# A minibinder against a Flavobacteriaceae STAS/SEC14 domain

The landmark of this site is a tyrosine, sitting beside a phenylalanine on a helix of the target, a STAS/SEC14 domain-containing protein from Flavobacteriaceae. The binder is a 91-residue helical miniprotein. Every structure and outcome here is computed rather than measured, with effects judged by comparing predicted interfaces.

Target: MRLTESQLKSKILKTYNLKNGIAHFFENFVVIETSEGVFSDFENSKDLISLIDLHFGTQKPFGIISNRVNSYSINILDSEKFKQRFPNAKAKAVVAYSNRTTDISKLESYFCHIKRKDFTCLLESEKWMRKELNNSNVTI

Starting binder: NDEDEEDIKRLMDIIVRIARKFEEKMEAILESLGAQGDLKWVKQKLNRVLIRSLLDLLKAKPEDREEVIEDFLEDLGELSEEVVEKIKEEN

Folding the sequences together gives this model.
């Protein structure tokens, strides 16, 4: 289910159509829907990185929901670059709609430096994300 | 168990470090030959090899893990040969 096809559509603060996908920003998290067939790496994510920096900077805690409505791949060798760029990323949800991605998602978790949870339902991932970020924001 | 999980993580780190060095060497070689346009397909092929090898490592019995690493190194050798052959075709 795409974010815009869900009841969360009315809660989106800003949507950006990027070369490699769509980014929907909320107050303290972003929902990313990567385009079909993309090989995502740090270099070709520069526009998304700039938008994350614009909305959250490098100090405000934020989360990422990867809504995998399309098939794409990620260069796992770039995970350290993303960690270094955004030390303020606190939680990641991955929403996958196919059982074939389960092994790959487990593998990705070995390279994820922040709290991560896998889902098959977009709405449950948003509930979890808000809960995780509220716990982090309590100490602001 | 925790000891087995620690061994898997150690072997994964070794594979990832080798893959990262391979990527760095290929990028440098392609740049020196003016073939930087080939970097994307090299990175894609490397990532495919890397993912396959890491998944094989996670599924392998402890006694088979050395063979997974050996197969990974063979796959890198084959990839390097593909890179060389593609550069020759472009020259």
């Amino acid at each position: 289910m795409r974010l815009t096809e869900s009841q969360l559509k009315s809660k989106i603060l800003k949507t950006y159509n990027l070369k490699n996908g769509i980014a929907h920003f909320f107050e303290n998290f972003v929902v990313i829907e990567t385009s079909e067939g993309v090989f995502s790496d740090f270099e070709n994510s520069k526009d998304l990185i700039s938008l994350i920096d614009l909305h959250f900077g490098t100090q405000k805690p934020f989360g990422i929901i990867s809504n995998r409505v399309n098939s794409y791949s990620i260069n796992i060798l770039d995970s350290e670059k993303f960690k270094q760029r955004f030390p303020n990323a606190k939680a990641k949800a991955v929403v996958a709609y196919s059982n074939r991605t389960t092994d790959i998602s487990k593998l990705e978790s070995y390279f994820c430096h922040i709290k991560r949870k896998d889902f098959t339902c977009l709405l449950e991932s948003e509930k979890w994300m808000r809960k995780e970020l509220n716990n982090s924001n309590v100490t602001i | 168990n925790d000891e087995d999980e620690e061994d898997i993580k150690r072997l994964m780190d070794i594979i990832v470090r080798i893959a990262r060095k391979f990527e760095e060497k290929m990028e440098a070689i392609l740049e020196s030959l003016g073939a930087q346009g080939d970097l994307k397909w090299v990175k894609q092929k490397l990532n495919r090899v890397l993912i396959r090898s890491l998944l094989d490592l996670l599924k392998a019995k402890p006694e088979d893990r050395e063979e997974v690493i050996e197969d990974f190194l063979e796959d890198l050798g084959e990839l390097s040969e593909e890179v060389v052959e593609k550069i020759k075709e472009e020259n």

That tyrosine is Y110, and with F111, L107 and D103 it forms one side of the target site. The other side consists of I76, L77 and the loop residues F39, I74 and N75. The binder covers both with its first two helices. Each mutant is built on, and compared with, the incumbent, the best design so far. Changed residues are always the binder's, and the partners they touch are the target's.

## The F39 loop and the L77 edge

We begin with E23R+K43R+N47D. E23 hydrogen-bonds to N75 and touches L77, K43 and N47 lie against F39, and N47 also hydrogen-bonds to the backbone of I74 and I76. Introduced into this binder, the trio is a major predicted setback. R23 gains a salt bridge to target D78 but nears K81, R43 only grazes the loop, and D47 loses the backbone bonds. I suspect that last loss, since aspartate lacks asparagine's amide donor, but nothing isolates it.

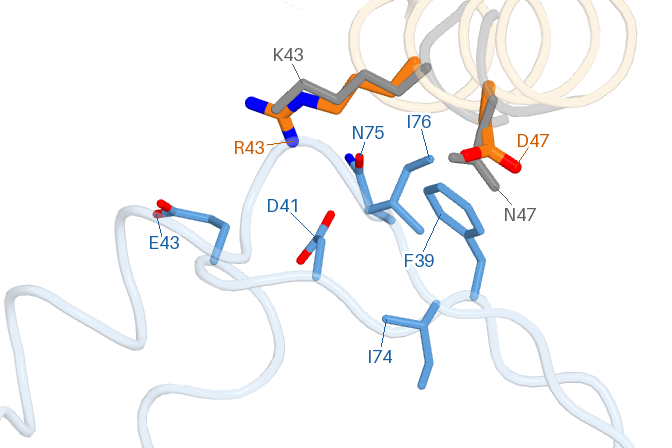
N47D and K43R beside target F39, I74 and I76, with old side chains gray, new ones orange and target residues blue. Throughout, dashed lines are the polar contacts of just the one model drawn; some don't hold up in repeat predictions, and the text doesn't count them.

Next is K9Q+R20A+I29L. K9 rests on Y110, R20 hydrogen-bonds to the L77 backbone, and I29 has no lasting partner. For this variant, predicted binding persists about unchanged, so the starting design stays. Q9 and A20 only brush their partners, and L29 remains off the interface. Neither old contact seems indispensable here.

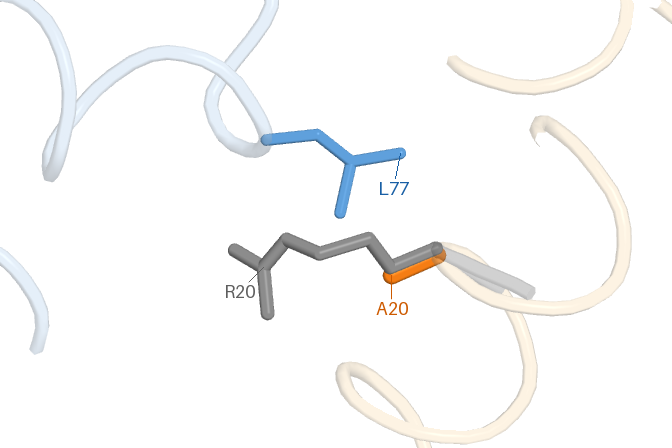
R20A beside target L77.

K9Q+Q44K alters the lysine on Y110 and a glutamine lying against F39. Carrying both, the modelled complex appears more stable, and it becomes the incumbent. Q9 skims Y110, K44 keeps the F39 contact, and binder K59 loses its salt bridge to D103. The contacts don't explain the gain, though a lysine may suit a target loop that carries the acidic D41 and E43.

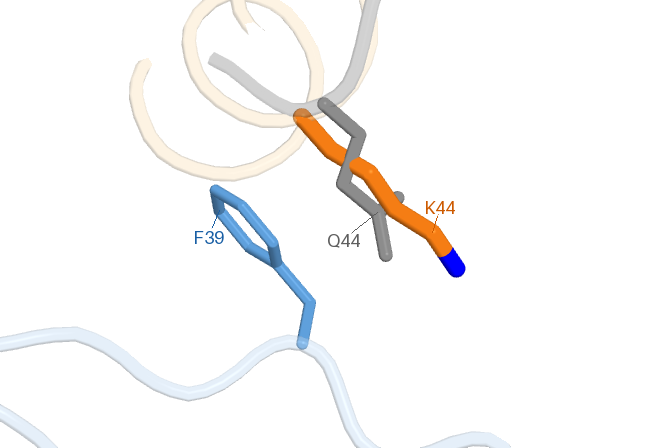
Q44K beside target F39.

A19P+R20H+E23L reworks helix 1 opposite L77, which A19 and R20 touch and E23 now only grazes. The model expects binding to fall. P19 and H20 still meet L77, but the bond to its backbone goes and L23 finds no partner. Binder Q9 gains a bond to the Y110 backbone, evidently without compensating. A proline within the helix is a likely liability.

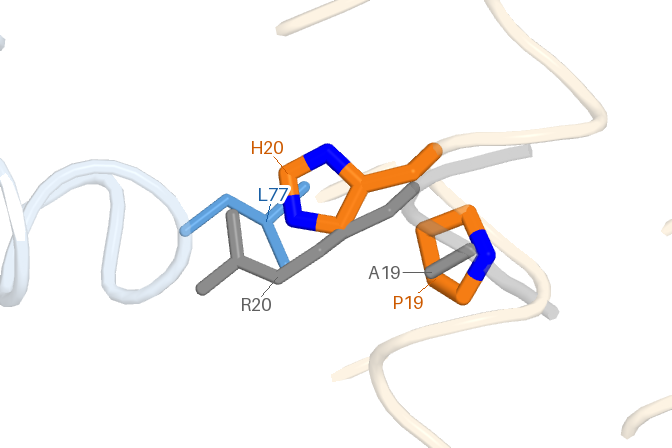
R20H and A19P beside target L77.

## Helix 2 and its flanks

L55R replaces a leucine that lies across D103 and L107. Predicted binding deteriorates. R55 only brushes I104 and L107 and forms no salt bridge with D103, while binder L54 loses L107. Small gains at L77 and Y110 don't make up for this, so the position probably wants a nonpolar side chain.

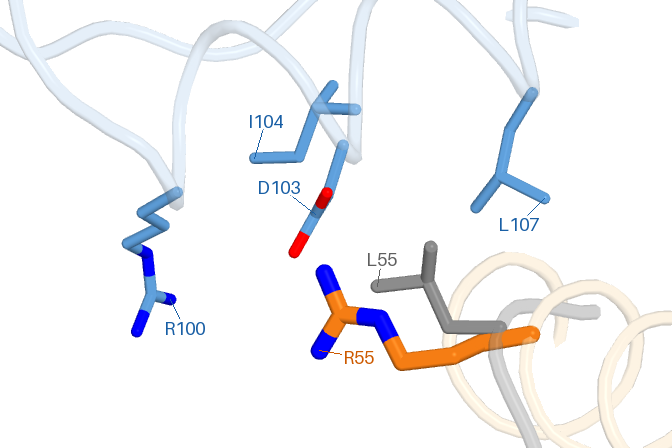
L55R among target R100, D103, I104 and L107.

L46E changes a leucine that only just reaches L77. On its own, it is a severe setback for predicted binding. The mutant cannot be placed reliably on the target, so there are no new contacts to read. Perhaps L46 supports the binder's own helical packing, where a buried carboxylate would be costly.

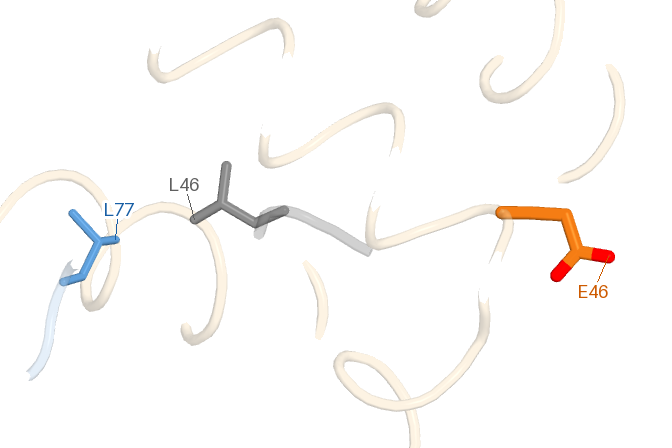
L46E near target L77, with the mutant laid onto the earlier design's pose.

In R20S+K40N+S80A, R20 holds L77 by its backbone and by packing, K40 touches F39, and S80 lies away from the target on helix 3. Binding probably deteriorates, by the prediction. S20 and N40 keep only glancing contacts, and A80 makes none. Shortening both long side chains may loosen this edge, although alanine at 20 was tolerated in different company.

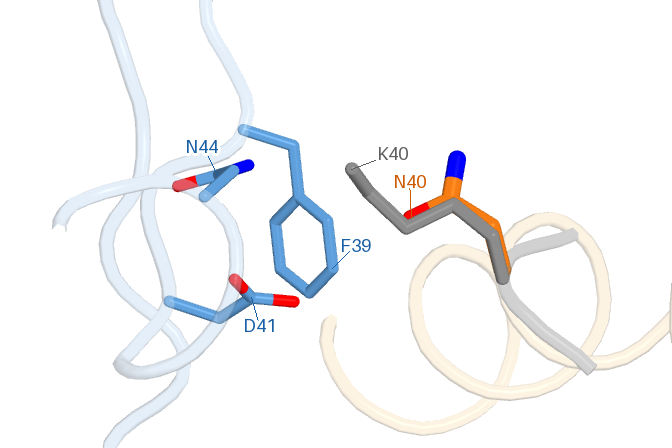
K40N near target F39, D41 and N44.

E5P+R20L removes polar contacts at both ends of the site, from E5 to Y110 and from R20 to the L77 backbone. The computed complex appears less stable than the incumbent. P5 leaves the target, L20 touches L77 but cannot hydrogen-bond through its side chain, and binder L55 slips off D103. Either lost bond could contribute.

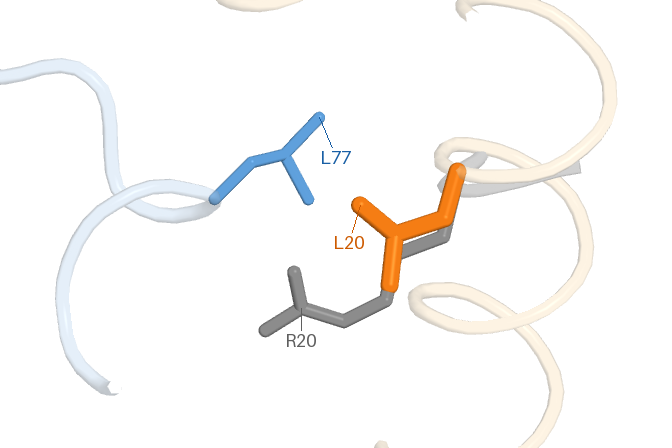
R20L beside target L77.

K44R+L54V+L58F changes the lysine on F39 and two leucines, L54 on L107 and F111, and L58 on L107 and Y110. Here the model expects binding to fall. R44 keeps F39, but V54 loses F111, and F58 trades Y110 for D103 and K106. Binder E5 also lets go of Y110, and I51 of I76. The bulky ring and shorter valine may together shift how the helices sit.

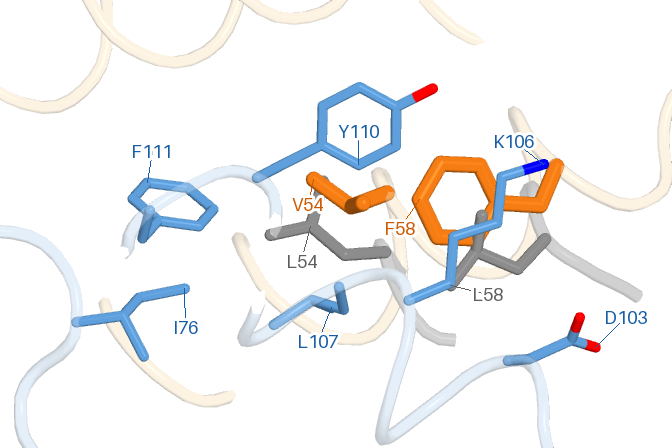
L58F and L54V among target D103, K106, L107, Y110 and F111.

## Between the backbone strip and the aromatic pair

E5P+A19M+N47H involves E5 on Y110, A19 on L77, and the asparagine bonded to the I74 and I76 backbone. Predicted binding deteriorates sharply. P5 loses Y110, M19 keeps L77, and H47 retains the backbone bonds while adding N75. Binder K59 regains D103, but K44 loses F39 and L50 loses I76. The larger side chains may be displacing their neighbours.

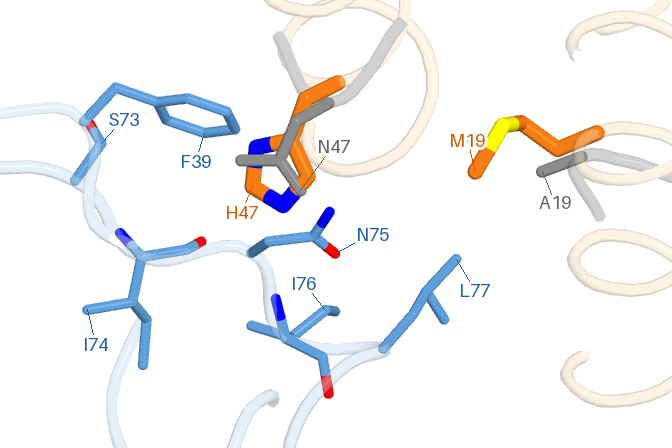
N47H and A19M along target F39 and I74 to L77.

K40R+L54R puts arginines in place of the lysine on F39 and the leucine on L107 and F111. This pair is a large predicted setback, and no dependable binding mode emerges. K40R is chemically mild, so I suspect R54, which would push a long, charged side chain into a nonpolar patch.

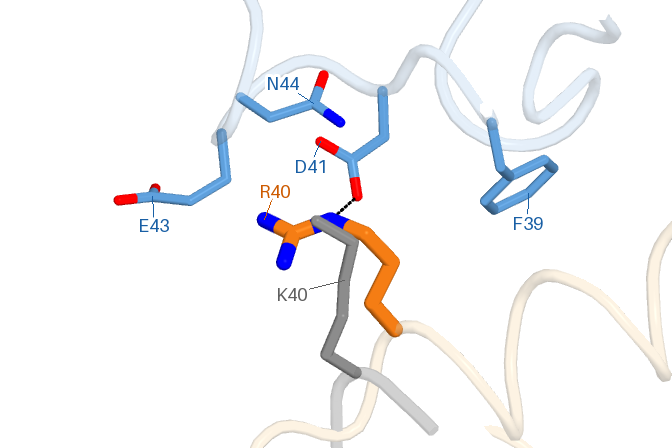
K40R near target F39, D41 and E43.

L50Q alters a leucine that spans I76 and L77. For this mutant, the prediction is that binding deteriorates. Q50 keeps L77 but loses I76. With only one change the reading is fairly direct: a polar amide is probably a poor cover for these two aliphatic side chains.

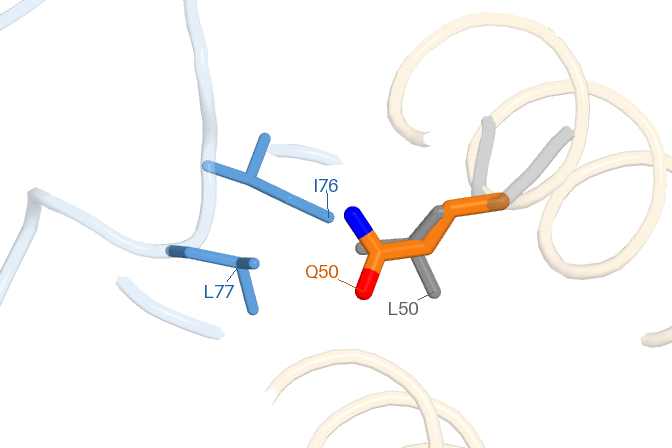
L50Q beside target I76 and L77.

V16P+L54Q changes two residues that meet F111, with L54 also on L107. Carrying them, the modelled complex appears far less stable. Both new residues keep the old partners, so the contacts don't explain it. Proline may distort helix 1, and glutamine may bury an unsatisfied amide.

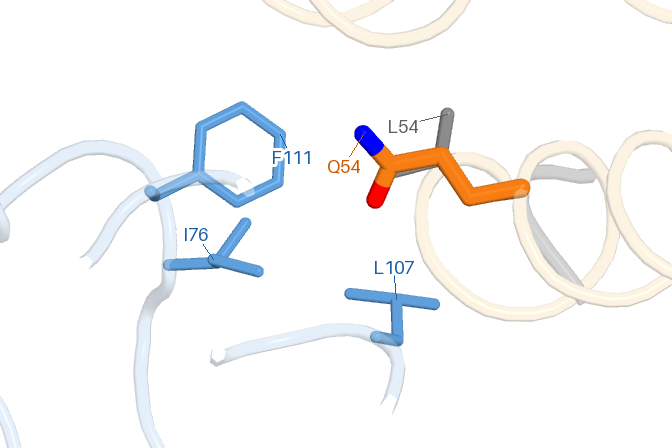
L54Q among target I76, L107 and F111.

E5D+M12Q+L54I concerns E5 on Y110, M12 across Y110 and F111, and L54 on L107 and F111. The model expects binding to fall steeply. D5 no longer reaches the target, Q12 only grazes the rings, and both I54 and binder L58 lose L107. The likely cost is thinner nonpolar coverage of this whole target helix.

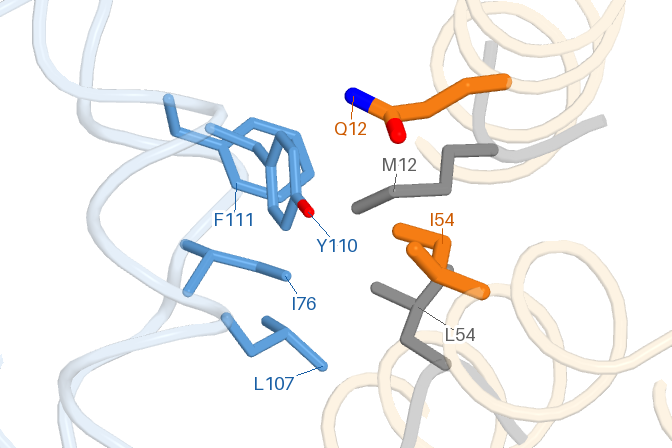
L54I and M12Q among target L107, Y110 and F111.

## Around Y110, I76 and L107

E5R+K44Q reverses the charge on the residue bonded to Y110 and restores the original glutamine against F39. Predicted binding deteriorates. R5 still hydrogen-bonds to Y110 and Q44 still touches F39, so the contacts offer no explanation. The result fits the idea that K44 drove the earlier gain, but E5R prevents a clean test.

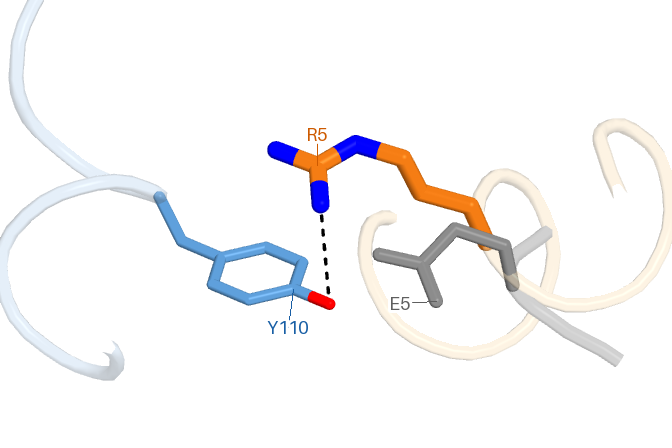
E5R beside target Y110.

N47H+L50F+L55I runs along helix 2, where N47 holds the I74 and I76 backbone, L50 covers I76 and L77, and L55 meets D103 and L107. The combination is a major setback for predicted binding. Yet every old partner is kept, H47 adds N75, and binder K59 regains D103. Two new rings may crowd the surface around I76; both mutants containing H47 fare poorly, though neither isolates it.

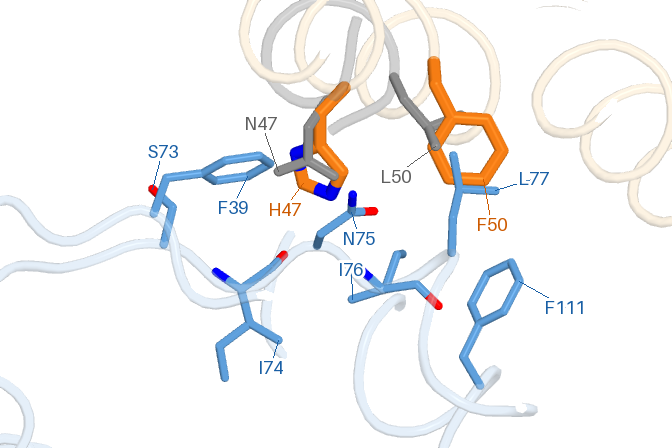
N47H and L50F near target F39, I74, N75, I76 and L77.

I51V trims a methyl group from an isoleucine that touches I76 and L107. For this variant, predicted binding improves, making it the incumbent. V51 keeps L107 and gives up I76. Since the gain comes with less contact, the isoleucine may have been slightly too large for the helix to settle.

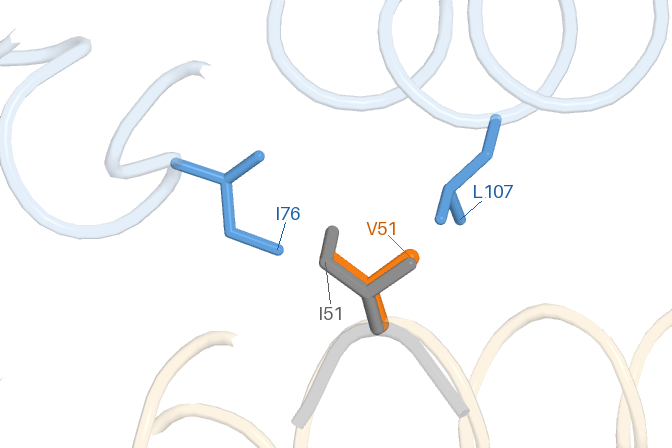
I51V between target I76 and L107.

M12L+S32A+L54G changes the methionine on Y110 and F111, a serine away from the target, and the leucine on L107 and F111. The computed complex appears more stable, and this mutant takes over as incumbent. G54 hardly meets L107 and A32 has no partner, but L12 now reaches L107 as well as both rings. Binder Q9 lies against Y110 and bonds to its backbone, and L58 adds K106.

Glycine may make room for L12 and let the helices sit closer. The valine, isoleucine, glutamine and arginine tried at 54 would all leave less space, and none was paired with L12. Still, no change here can be credited alone.

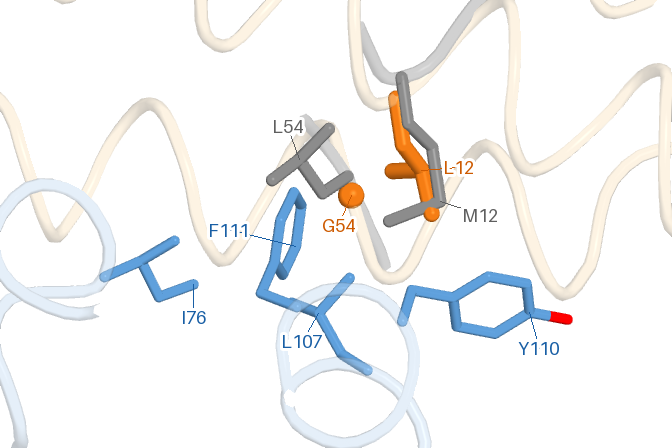
M12L and L54G among target I76, L107, Y110 and F111.

E90N changes a helix 3 residue with no regular target contact. Predicted binding remains comparable, and the incumbent stays. N90 is also clear of the target. Binder K40 picks up F39 and a salt bridge to D41, and N47 touches N75, but these distant shifts bring no evident benefit.

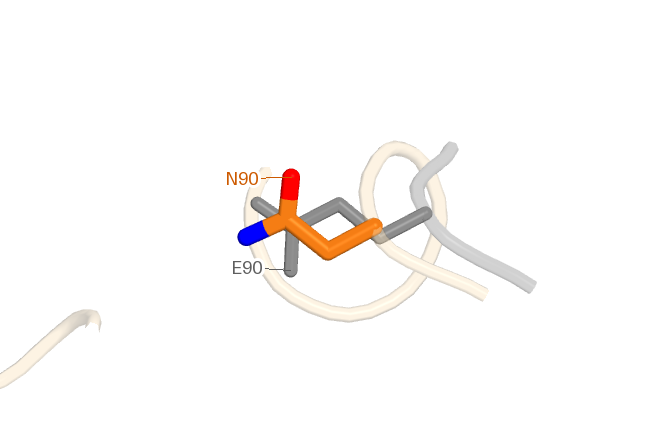
E90N, with no target residue close enough to be drawn.

## What this target wants

The best design carries K9Q+M12L+S32A+Q44K+I51V+L54G. It is predicted to bind far better than the start, and its interface is modelled with confidence.

Final binder: NDEDEEDIQRLLDIIVRIARKFEEKMEAILEALGAQGDLKWVKKKLNRVLVRSGLDLLKAKPEDREEVIEDFLEDLGELSEEVVEKIKEEN

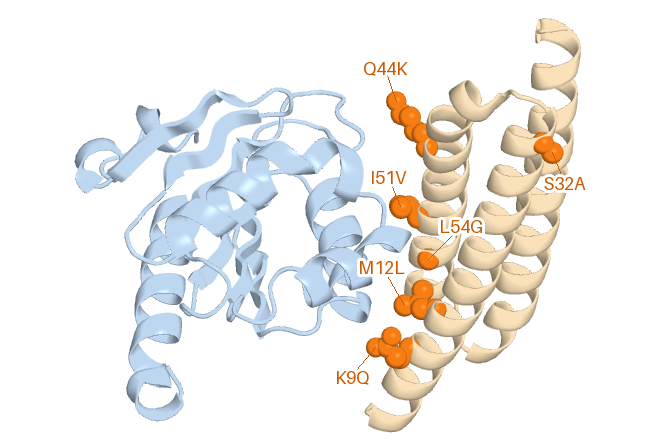
The final complex, with the target pale blue, the binder pale orange and side chains that differ from the start as orange spheres.

The predictions favor closely fitting aliphatic side chains over the target's L107, Y110 and F111, supplied by binder I8, L12, V16, L55 and L58. They also favor economy in the middle: valine at 51, and glycine at 54 when paired with L12. Toward the target's I76 and L77, they favor leucine at 50 and at 46, with alanine retained at 19.

Around this core, the favored design has asparagine at 47 bonding to the target's I74 and I76 backbone, and lysine at 44 against F39. Binder E5 and Q9 hydrogen-bond to Y110, and R20 to the L77 backbone, though the evidence for each alone is weaker.

The predictions argue against charge at 46 or 55 and a polar amide at 50. Less certainly, because these came with other changes, they disfavor prolines in helix 1, aspartate or histidine at 47, polar residues at 12 or 54, and aromatic rings at 50 or 58. On this surface, they appear to reward a good fit more than additional contacts.